# Substitutions in a nanobody against an Actinomadura globin domain-containing protein

Target, a globin domain-containing protein from Actinomadura (possibly a single domain of it): MMLVDPQKLKDNFALVAVNGVDVAEYFYADLFAREPQLRSLFPAGMSKQHEVLLGALSEIVSTVDDQDELVPFLRDLGRRHHDFGVLDEHYAPVGASLIATLAYFTGPGWTEDLERDWRAAYGLVAKVMSDAATELVS

Starting binder, a 118-residue nanobody (VHH): EVQLVESGGGLVQPGRSLTLSCAASGFTVRTAGIGWYRQAPGKQRELVAAIFRGLTGYADSVKGRFTISRDNAKNSIYLQMNSLRPEDTALYYCARKIRVRGELVTVWGQGTQVTVSS

Structure prediction before any mutation:
Amino acid sequence: MMLVDPQKLKDNFALVAVNGVDVAEYFYADLFAREPQLRSLFPAGMSKQHEVLLGALSEIVSTVDDQDELVPFLRDLGRRHHDFGVLDEHYAPVGASLIATLAYFTGPGWTEDLERDWRAAYGLVAKVMSDAATELVS
Amino acid sequence: EVQLVESGGGLVQPGRSLTLSCAASGFTVRTAGIGWYRQAPGKQRELVAAIFRGLTGYADSVKGRFTISRDNAKNSIYLQMNSLRPEDTALYYCARKIRVRGELVTVWGQGTQVTVSS
Repeated sequence: MMLVDPQKLKDNFALVAVNGVDVAEYFYADLFAREPQLRSLFPAGMSKQHEVLLGALSEIVSTVDDQDELVPFLRDLGRRHHDFGVLDEHYAPVGASLIATLAYFTGPGWTEDLERDWRAAYGLVAKVMSDAATELVS
Repeated sequence: EVQLVESGGGLVQPGRSLTLSCAASGFTVRTAGIGWYRQAPGKQRELVAAIFRGLTGYADSVKGRFTISRDNAKNSIYLQMNSLRPEDTALYYCARKIRVRGELVTVWGQGTQVTVSS
């Protein structure tokens, strides 16, 4: 499943994640600026959502090169997002916000190659998640 | 109270190795994001290695030479520095970021000096 350089992604995420929950705070601020209507899916206080996001991203990145671990995790995550009210159309702006967040915290080390690799990884992740949600309907 | 204490710095010749230690208290290192930073005289502090859960990452300038690791039983983070160069000379800090009253605050250790010179 994985078509990108997994070690490059793991290295970049570890460096970004040293910033802690500020990464998640930036992500959600950016996401809600892009898609204000998504704000209503989330509670007024976001501290739990920040921790949950970091945990989920860490799990995904840790297993990005291990399909036997990654795919079941992503399928469960996709079903939970569907239950939460996330629609297929939301995956594109979420991906855009995630990429922007990684770029922001990476700073001068952000390259077109790194962005391309993250976009490819996100596309695969989003596909697995959205497919799992669609299976609930079919 | 969150505290970080670095040790293991010293004067070494180019090409040699050194291991830095960071003893943590007031939090568990197991799930924390912790970075090793360095600051050379007259330069800005830079992140050179980070660990978050099971993930590790390195700045390009040290990749392949430095290794960050964690010992959960000792609640400590380590930086193994191999093939040291004079440009690695710096004050080395471990640090983590925490949120205090909505503001992101970096908790720094005192630093440990590494000097690479012939």

The site was almost entirely helical and lay mainly within target residues 7–25 and 51–62. In the starting design, binder L47 and A50 rested against target L15, with A50 also reaching V18, while F52 and L55 of CDR2 covered the surface around target F13. Binder K63 formed a salt bridge with target D11, and CDR3 residues K97, R99 and L104 met target N19, E25 and D22, respectively. Numbering is sequential along each chain and follows no antibody scheme.

All structures were predicted, and all outcomes were computed from their interfaces rather than measured. Each variant carried one binder substitution and was compared with the running best, initially the starting design.

## 1. R99Y

R99Y, in CDR3, ranked lower than the starting design. The arginine had formed a salt bridge with target E25, whereas the tyrosine hydrogen-bonded to E25 and lay against target V21. In this background, a neutral hydrogen bond and added nonpolar contact apparently did not make up for the charge pair. R99 was kept.

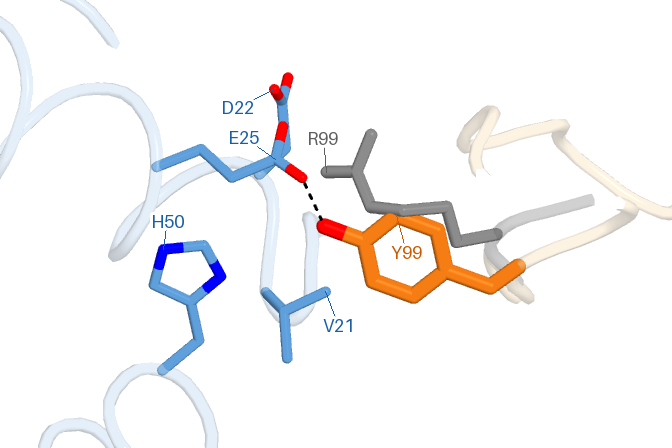
R99Y with target V21, D22, E25 and H50, showing the old side chain in gray, the new one in orange and target residues in blue. Throughout, dashed lines are the polar contacts of just the one model drawn; some don't hold up in repeat predictions, and the text doesn't count them.

## 2. G57A

The CDR2 substitution G57A underperformed in silico and was dropped. Glycine had only grazed target D11, A14 and L15. Alanine made fuller contact with D11 and L15, but binder A50 lost its own contact with target L15. Even a methyl group may have been enough to disturb how this part of CDR2 sat against the helix.

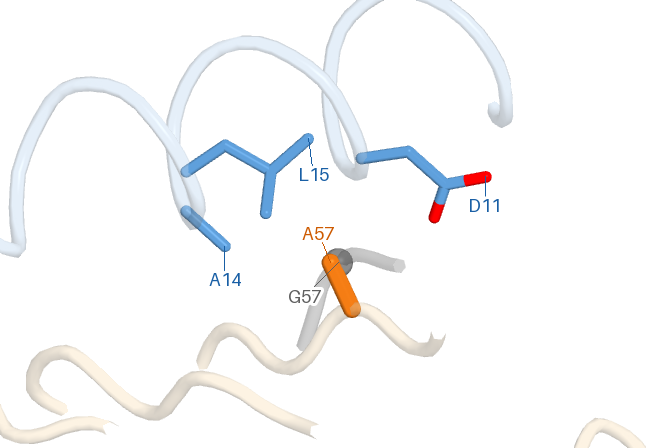
G57A beside target D11, A14 and L15.

## 3. R53Y

With R53Y in CDR2, the design ranked below the running best. Arginine had lightly touched target G55 and S58, and tyrosine retained only a marginal contact with S58. Such faint contacts did not explain the result, although the lost charge or flexibility may have mattered. Arginine stayed.

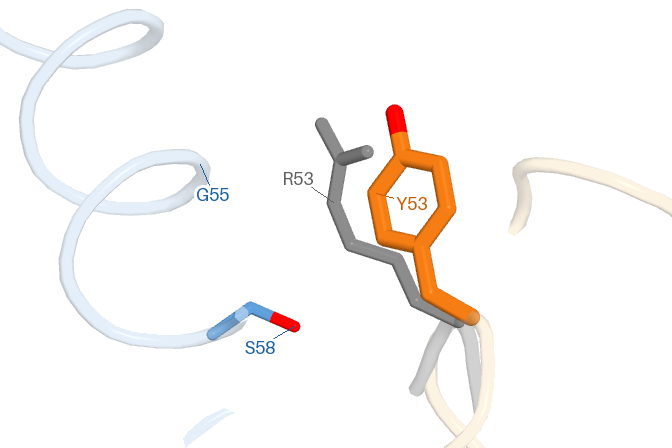
R53Y near target G55 and S58.

## 4. K97N

K97N, in CDR3, ranked lower and was not retained. Lysine had both lain against target N19 and hydrogen-bonded to it. Asparagine still contacted N19, but its hydrogen bond went to the backbone of target V18. The longer, charged lysine seemed better suited to reaching the polar group of N19.

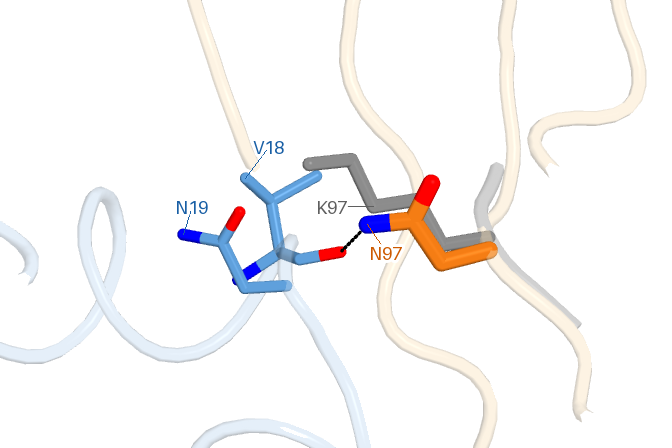
K97N with target V18 and N19.

## 5. F52T

The CDR2 variant F52T underperformed in silico by a wide margin and was discarded. The phenylalanine ring had rested on target F13, A17 and S58. With threonine, the complex could not be modelled reliably, so no new contacts could be assigned. A small, partly polar side chain probably could not cover the largely nonpolar patch that the ring had occupied.

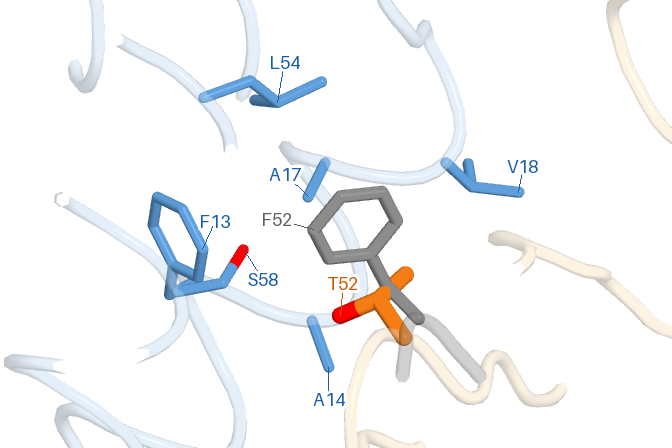
F52T among target F13, A14, A17, V18, L54 and S58.

## 6. F52K

F52K, at the same position, ranked far below the running best. The prediction gave no dependable placement of the nanobody. Lysine is longer than threonine, but it offers no flat surface to target F13 and A17, and it would bring a charge into their surroundings. Together, these variants suggested a need for a large hydrophobic side chain, and F52 remained.

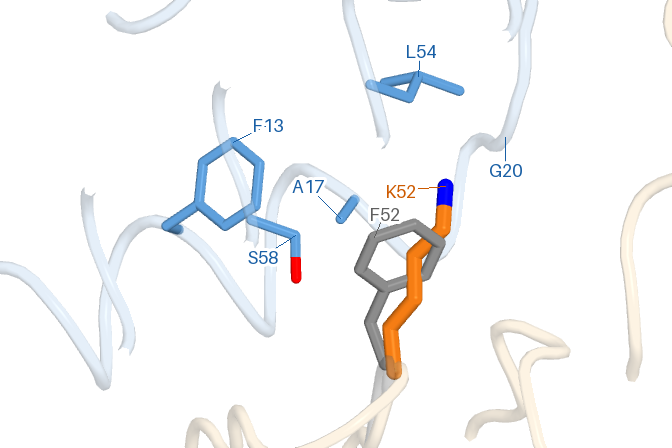
F52K laid onto the earlier design's pose, with target F13, A17, G20, L54 and S58.

## 7. G57Q

Introducing G57Q into CDR2 produced a much lower ranking. Where glycine had skimmed target D11, A14 and L15, glutamine left the arrangement of the chains uncertain. The penalty grew from alanine to glutamine, as would be expected if the helix passed too close to leave room for a side chain. Glycine was retained.

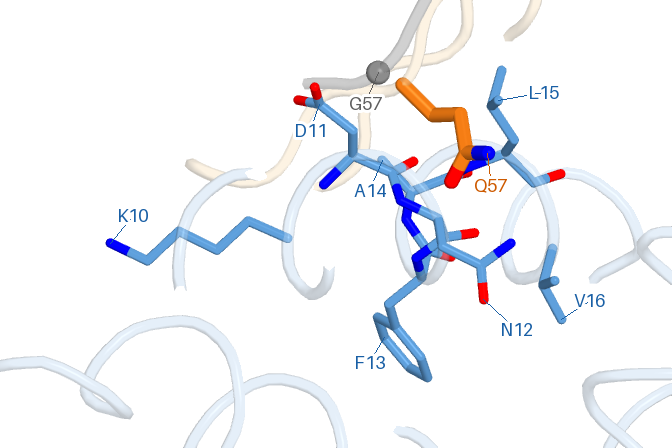
G57Q superimposed on the earlier design's pose, with target residues K10 through V16.

## 8. Y58V

Y58V, in CDR2, outperformed the starting design in silico and became the running best. Tyrosine had brushed target L15, and valine made similarly light contact with D11 and L15. Elsewhere, binder F52 gained contact with target L54. Because valine itself added little, the benefit may have been indirect, with removal of the bulky ring letting CDR2 settle differently.

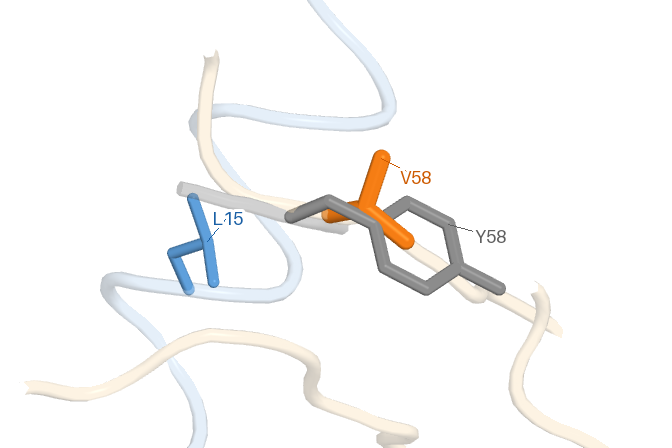
Y58V next to target L15.

## 9. T56W

Added to the Y58V design, T56W ranked lower and was set aside. This CDR2 threonine had been in glancing contact with target Q7, K10, D11 and A14. Tryptophan no longer reached Q7 and remained at the fringe of the others. Its large ring apparently found no pocket on this mostly polar stretch, though the contacts gave no clear cause for the decline.

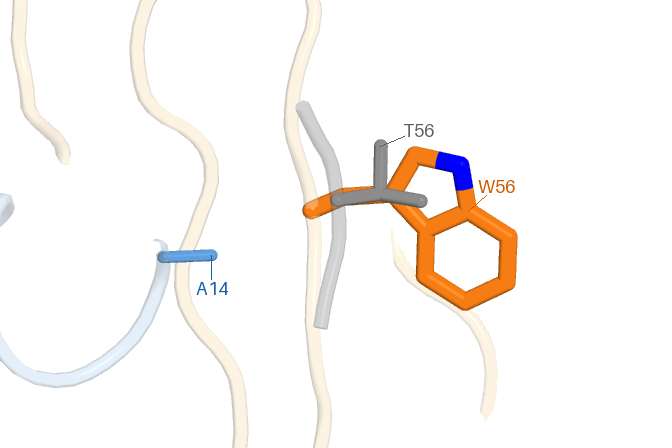
T56W beside target A14.

## 10. R53T

R53T underperformed the running best in silico. Threonine replaced the arginine's faint contacts at target G55 and S58 with a hydrogen bond to S58. However, the salt bridges from binder K63 to target D11 and from binder R99 to target E25 disappeared, as did the hydrogen bond from binder K97 to target N19. The local gain may have come with a shift that cost more elsewhere, and R53 was kept.

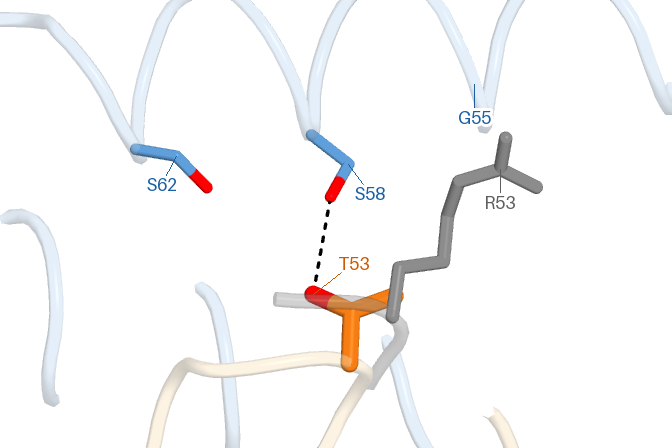
R53T with target G55, S58 and S62.

## 11. G35M

The CDR1 substitution G35M ranked far lower and was not carried forward. Glycine had scarcely met target V18, whereas methionine lay against it. That added hydrophobic contact did not account for the outcome. One possibility was that the long side chain crowded a space between the nanobody and the target.

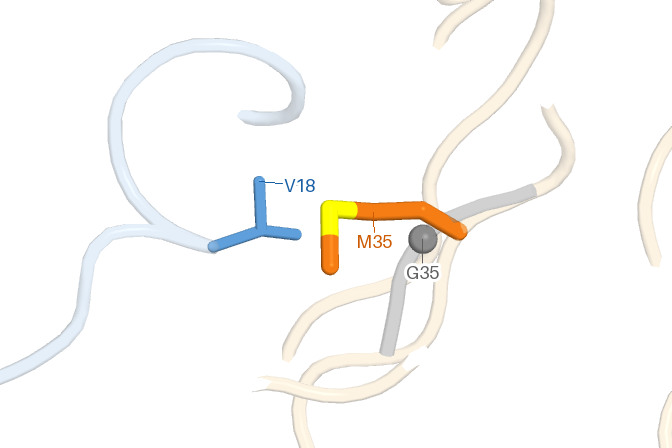
G35M next to target V18.

## 12. A50V

A50V, in CDR2, greatly underperformed in silico. Alanine had fitted against target L15 and V18, but the valine variant yielded no trustworthy model of the complex. Both side chains are nonpolar, so size and branching were the likelier cause, with this spot seeming to admit little more than a methyl group. A50 stayed in place.

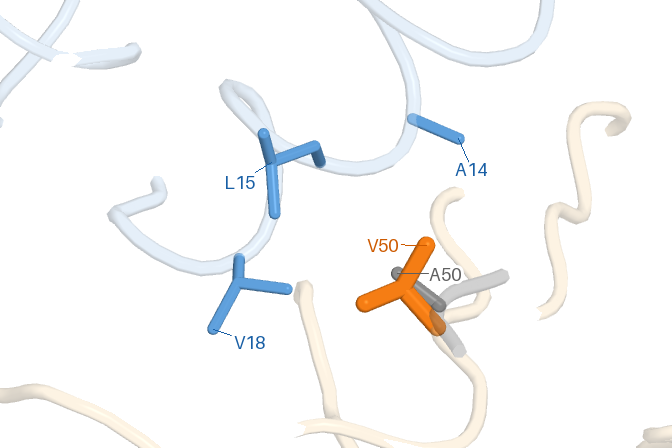
A50V with target A14, L15 and V18.

## 13. A59F

The variant carrying A59F in CDR2 ranked below the running best and was dropped. Alanine and phenylalanine alike made only slight contact with target L15. The ring thus added hydrophobic bulk without evident new packing, but the contacts did not show why the ranking fell.

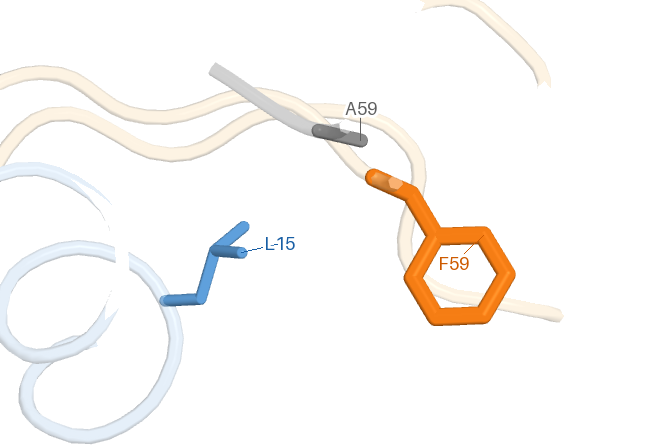
A59F near target L15.

## 14. L104R

L104R, in CDR3, ranked higher and joined Y58V in the running best. Leucine had rested against target D22 without complementing its charge. Arginine preserved that contact and formed salt bridges with target D22 and E25. Binder R99 also gained a salt bridge to D22, while binder F52 lost its contact with target F13. Better charge matching at the acidic patch plausibly outweighed that loss.

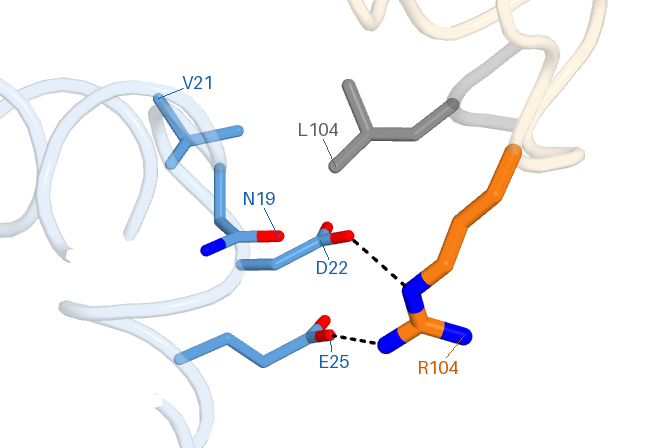
L104R with target N19, V21, D22 and E25.

## 15. L55V

The CDR2 substitution L55V outperformed the running best in silico and was carried forward with Y58V and L104R. Valine kept the leucine's contacts with target K10, F13, V61 and S62 and added target S58. Binder R53 also came to rest against S58. The shorter side chain may have let the loop approach the helix more closely while still covering its nonpolar surface.

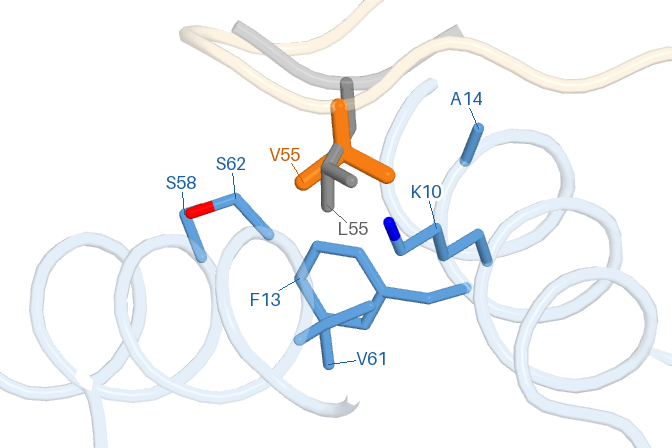
L55V among target K10, F13, A14, S58, V61 and S62.

## 16. R99M

R99M ranked about level with the running best, which was left unchanged. Arginine had formed salt bridges with target D22 and E25, whereas methionine had no persistent contact with the target. Binder R104, absent when R99Y was tried, may have made a charge at position 99 dispensable. Since both the replacement and the background differed between those variants, this explanation remained tentative.

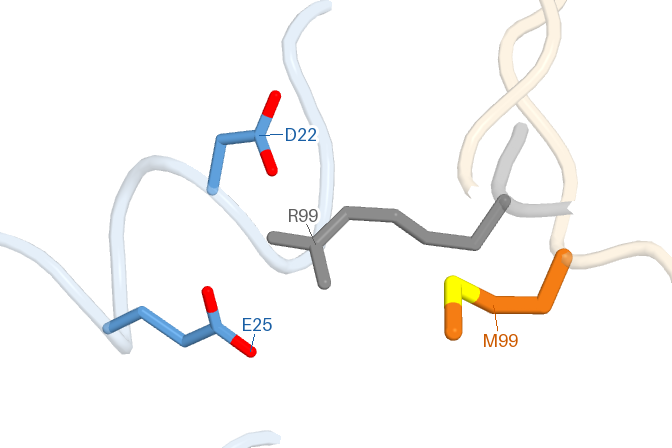
R99M beside target D22 and E25.

## 17. V58K

V58K performed comparably to the running best in silico, and valine was retained. By this stage, binder position 58 made a backbone hydrogen bond to target D11, which persisted with lysine. The salt bridge from binder K63 to D11 was lost without an evident net cost. An interaction made through the backbone could explain why such different side chains were tolerated, even though tyrosine had been less favorable.

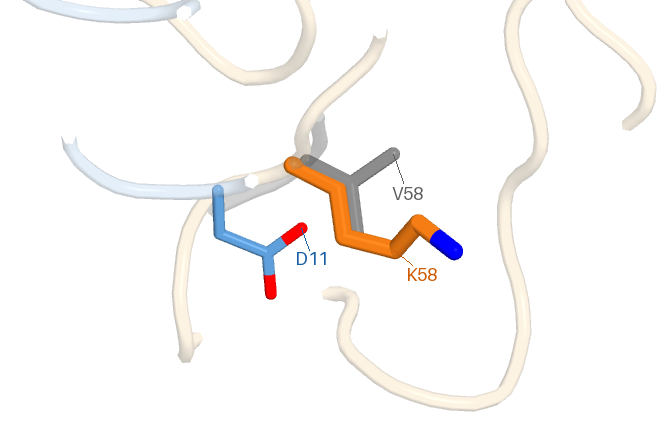
V58K next to target D11.

## 18. A50I

With A50I, the design ranked far lower, so alanine was kept. In the running best, this residue sat against target A14 and L15, and with isoleucine the nanobody could not be placed with confidence. The result echoed A50V and supported the inference that a larger, branched side chain did not fit against the helix here.

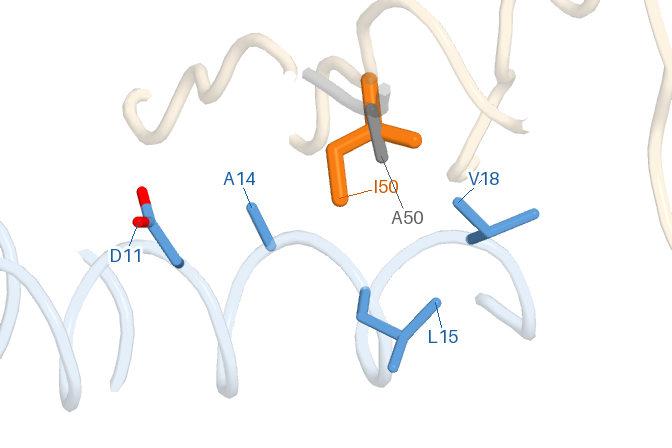
A50I with target D11, A14, L15 and V18.

## The best design and the target's preferences

The best design combined L55V, Y58V and L104R. It ranked far higher than the starting design, and its interface was predicted with confidence.

Final sequence: EVQLVESGGGLVQPGRSLTLSCAASGFTVRTAGIGWYRQAPGKQRELVAAIFRGVTGVADSVKGRFTISRDNAKNSIYLQMNSLRPEDTALYYCARKIRVRGERVTVWGQGTQVTVSS

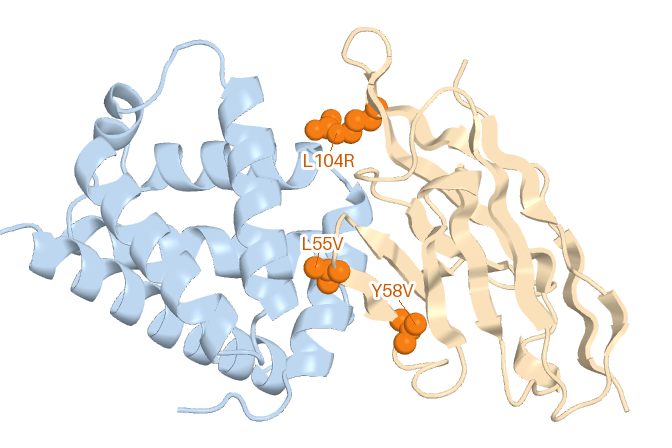
The whole final complex, with the target in pale blue, the binder in pale orange and the side chains that differ from the start as orange spheres.

The predictions favored a closely fitted hydrophobic center, supplied mostly by CDR2. In the final model, binder L47 and A50 covered target L15, with A50 also meeting A14, and binder F52 lay on target A17 and L54. Binder V55 contacted target K10, F13, S58, V61 and S62. Position 52 did best with its aromatic ring, and position 55 with a compact aliphatic side chain.

Around this center, the predictions favored long, basic side chains. Binder R53 lay along target G55 and S58, binder K97 hydrogen-bonded to target N19, and binder R104 paired with target D22. Binder R99 bridged to target D22 and E25, although methionine served about as well with R104 present. At target D11, the salt bridge from binder K63 appeared dispensable in the V58K variant, and either valine or lysine at binder position 58 supported the backbone hydrogen bond.

The predictions argued most strongly against replacing binder F52 with a small polar or a charged residue, and against enlarging binder G35, A50 or G57, which appeared to need minimal side chains to sit close to the target helix. Aromatic residues at binder positions 53, 56, 58, 59 and 99 also ranked below the residues kept there. Overall, the models favored small residues facing target A14, L15 and V18, a ring at binder position 52, and positive charge facing target D22 and E25.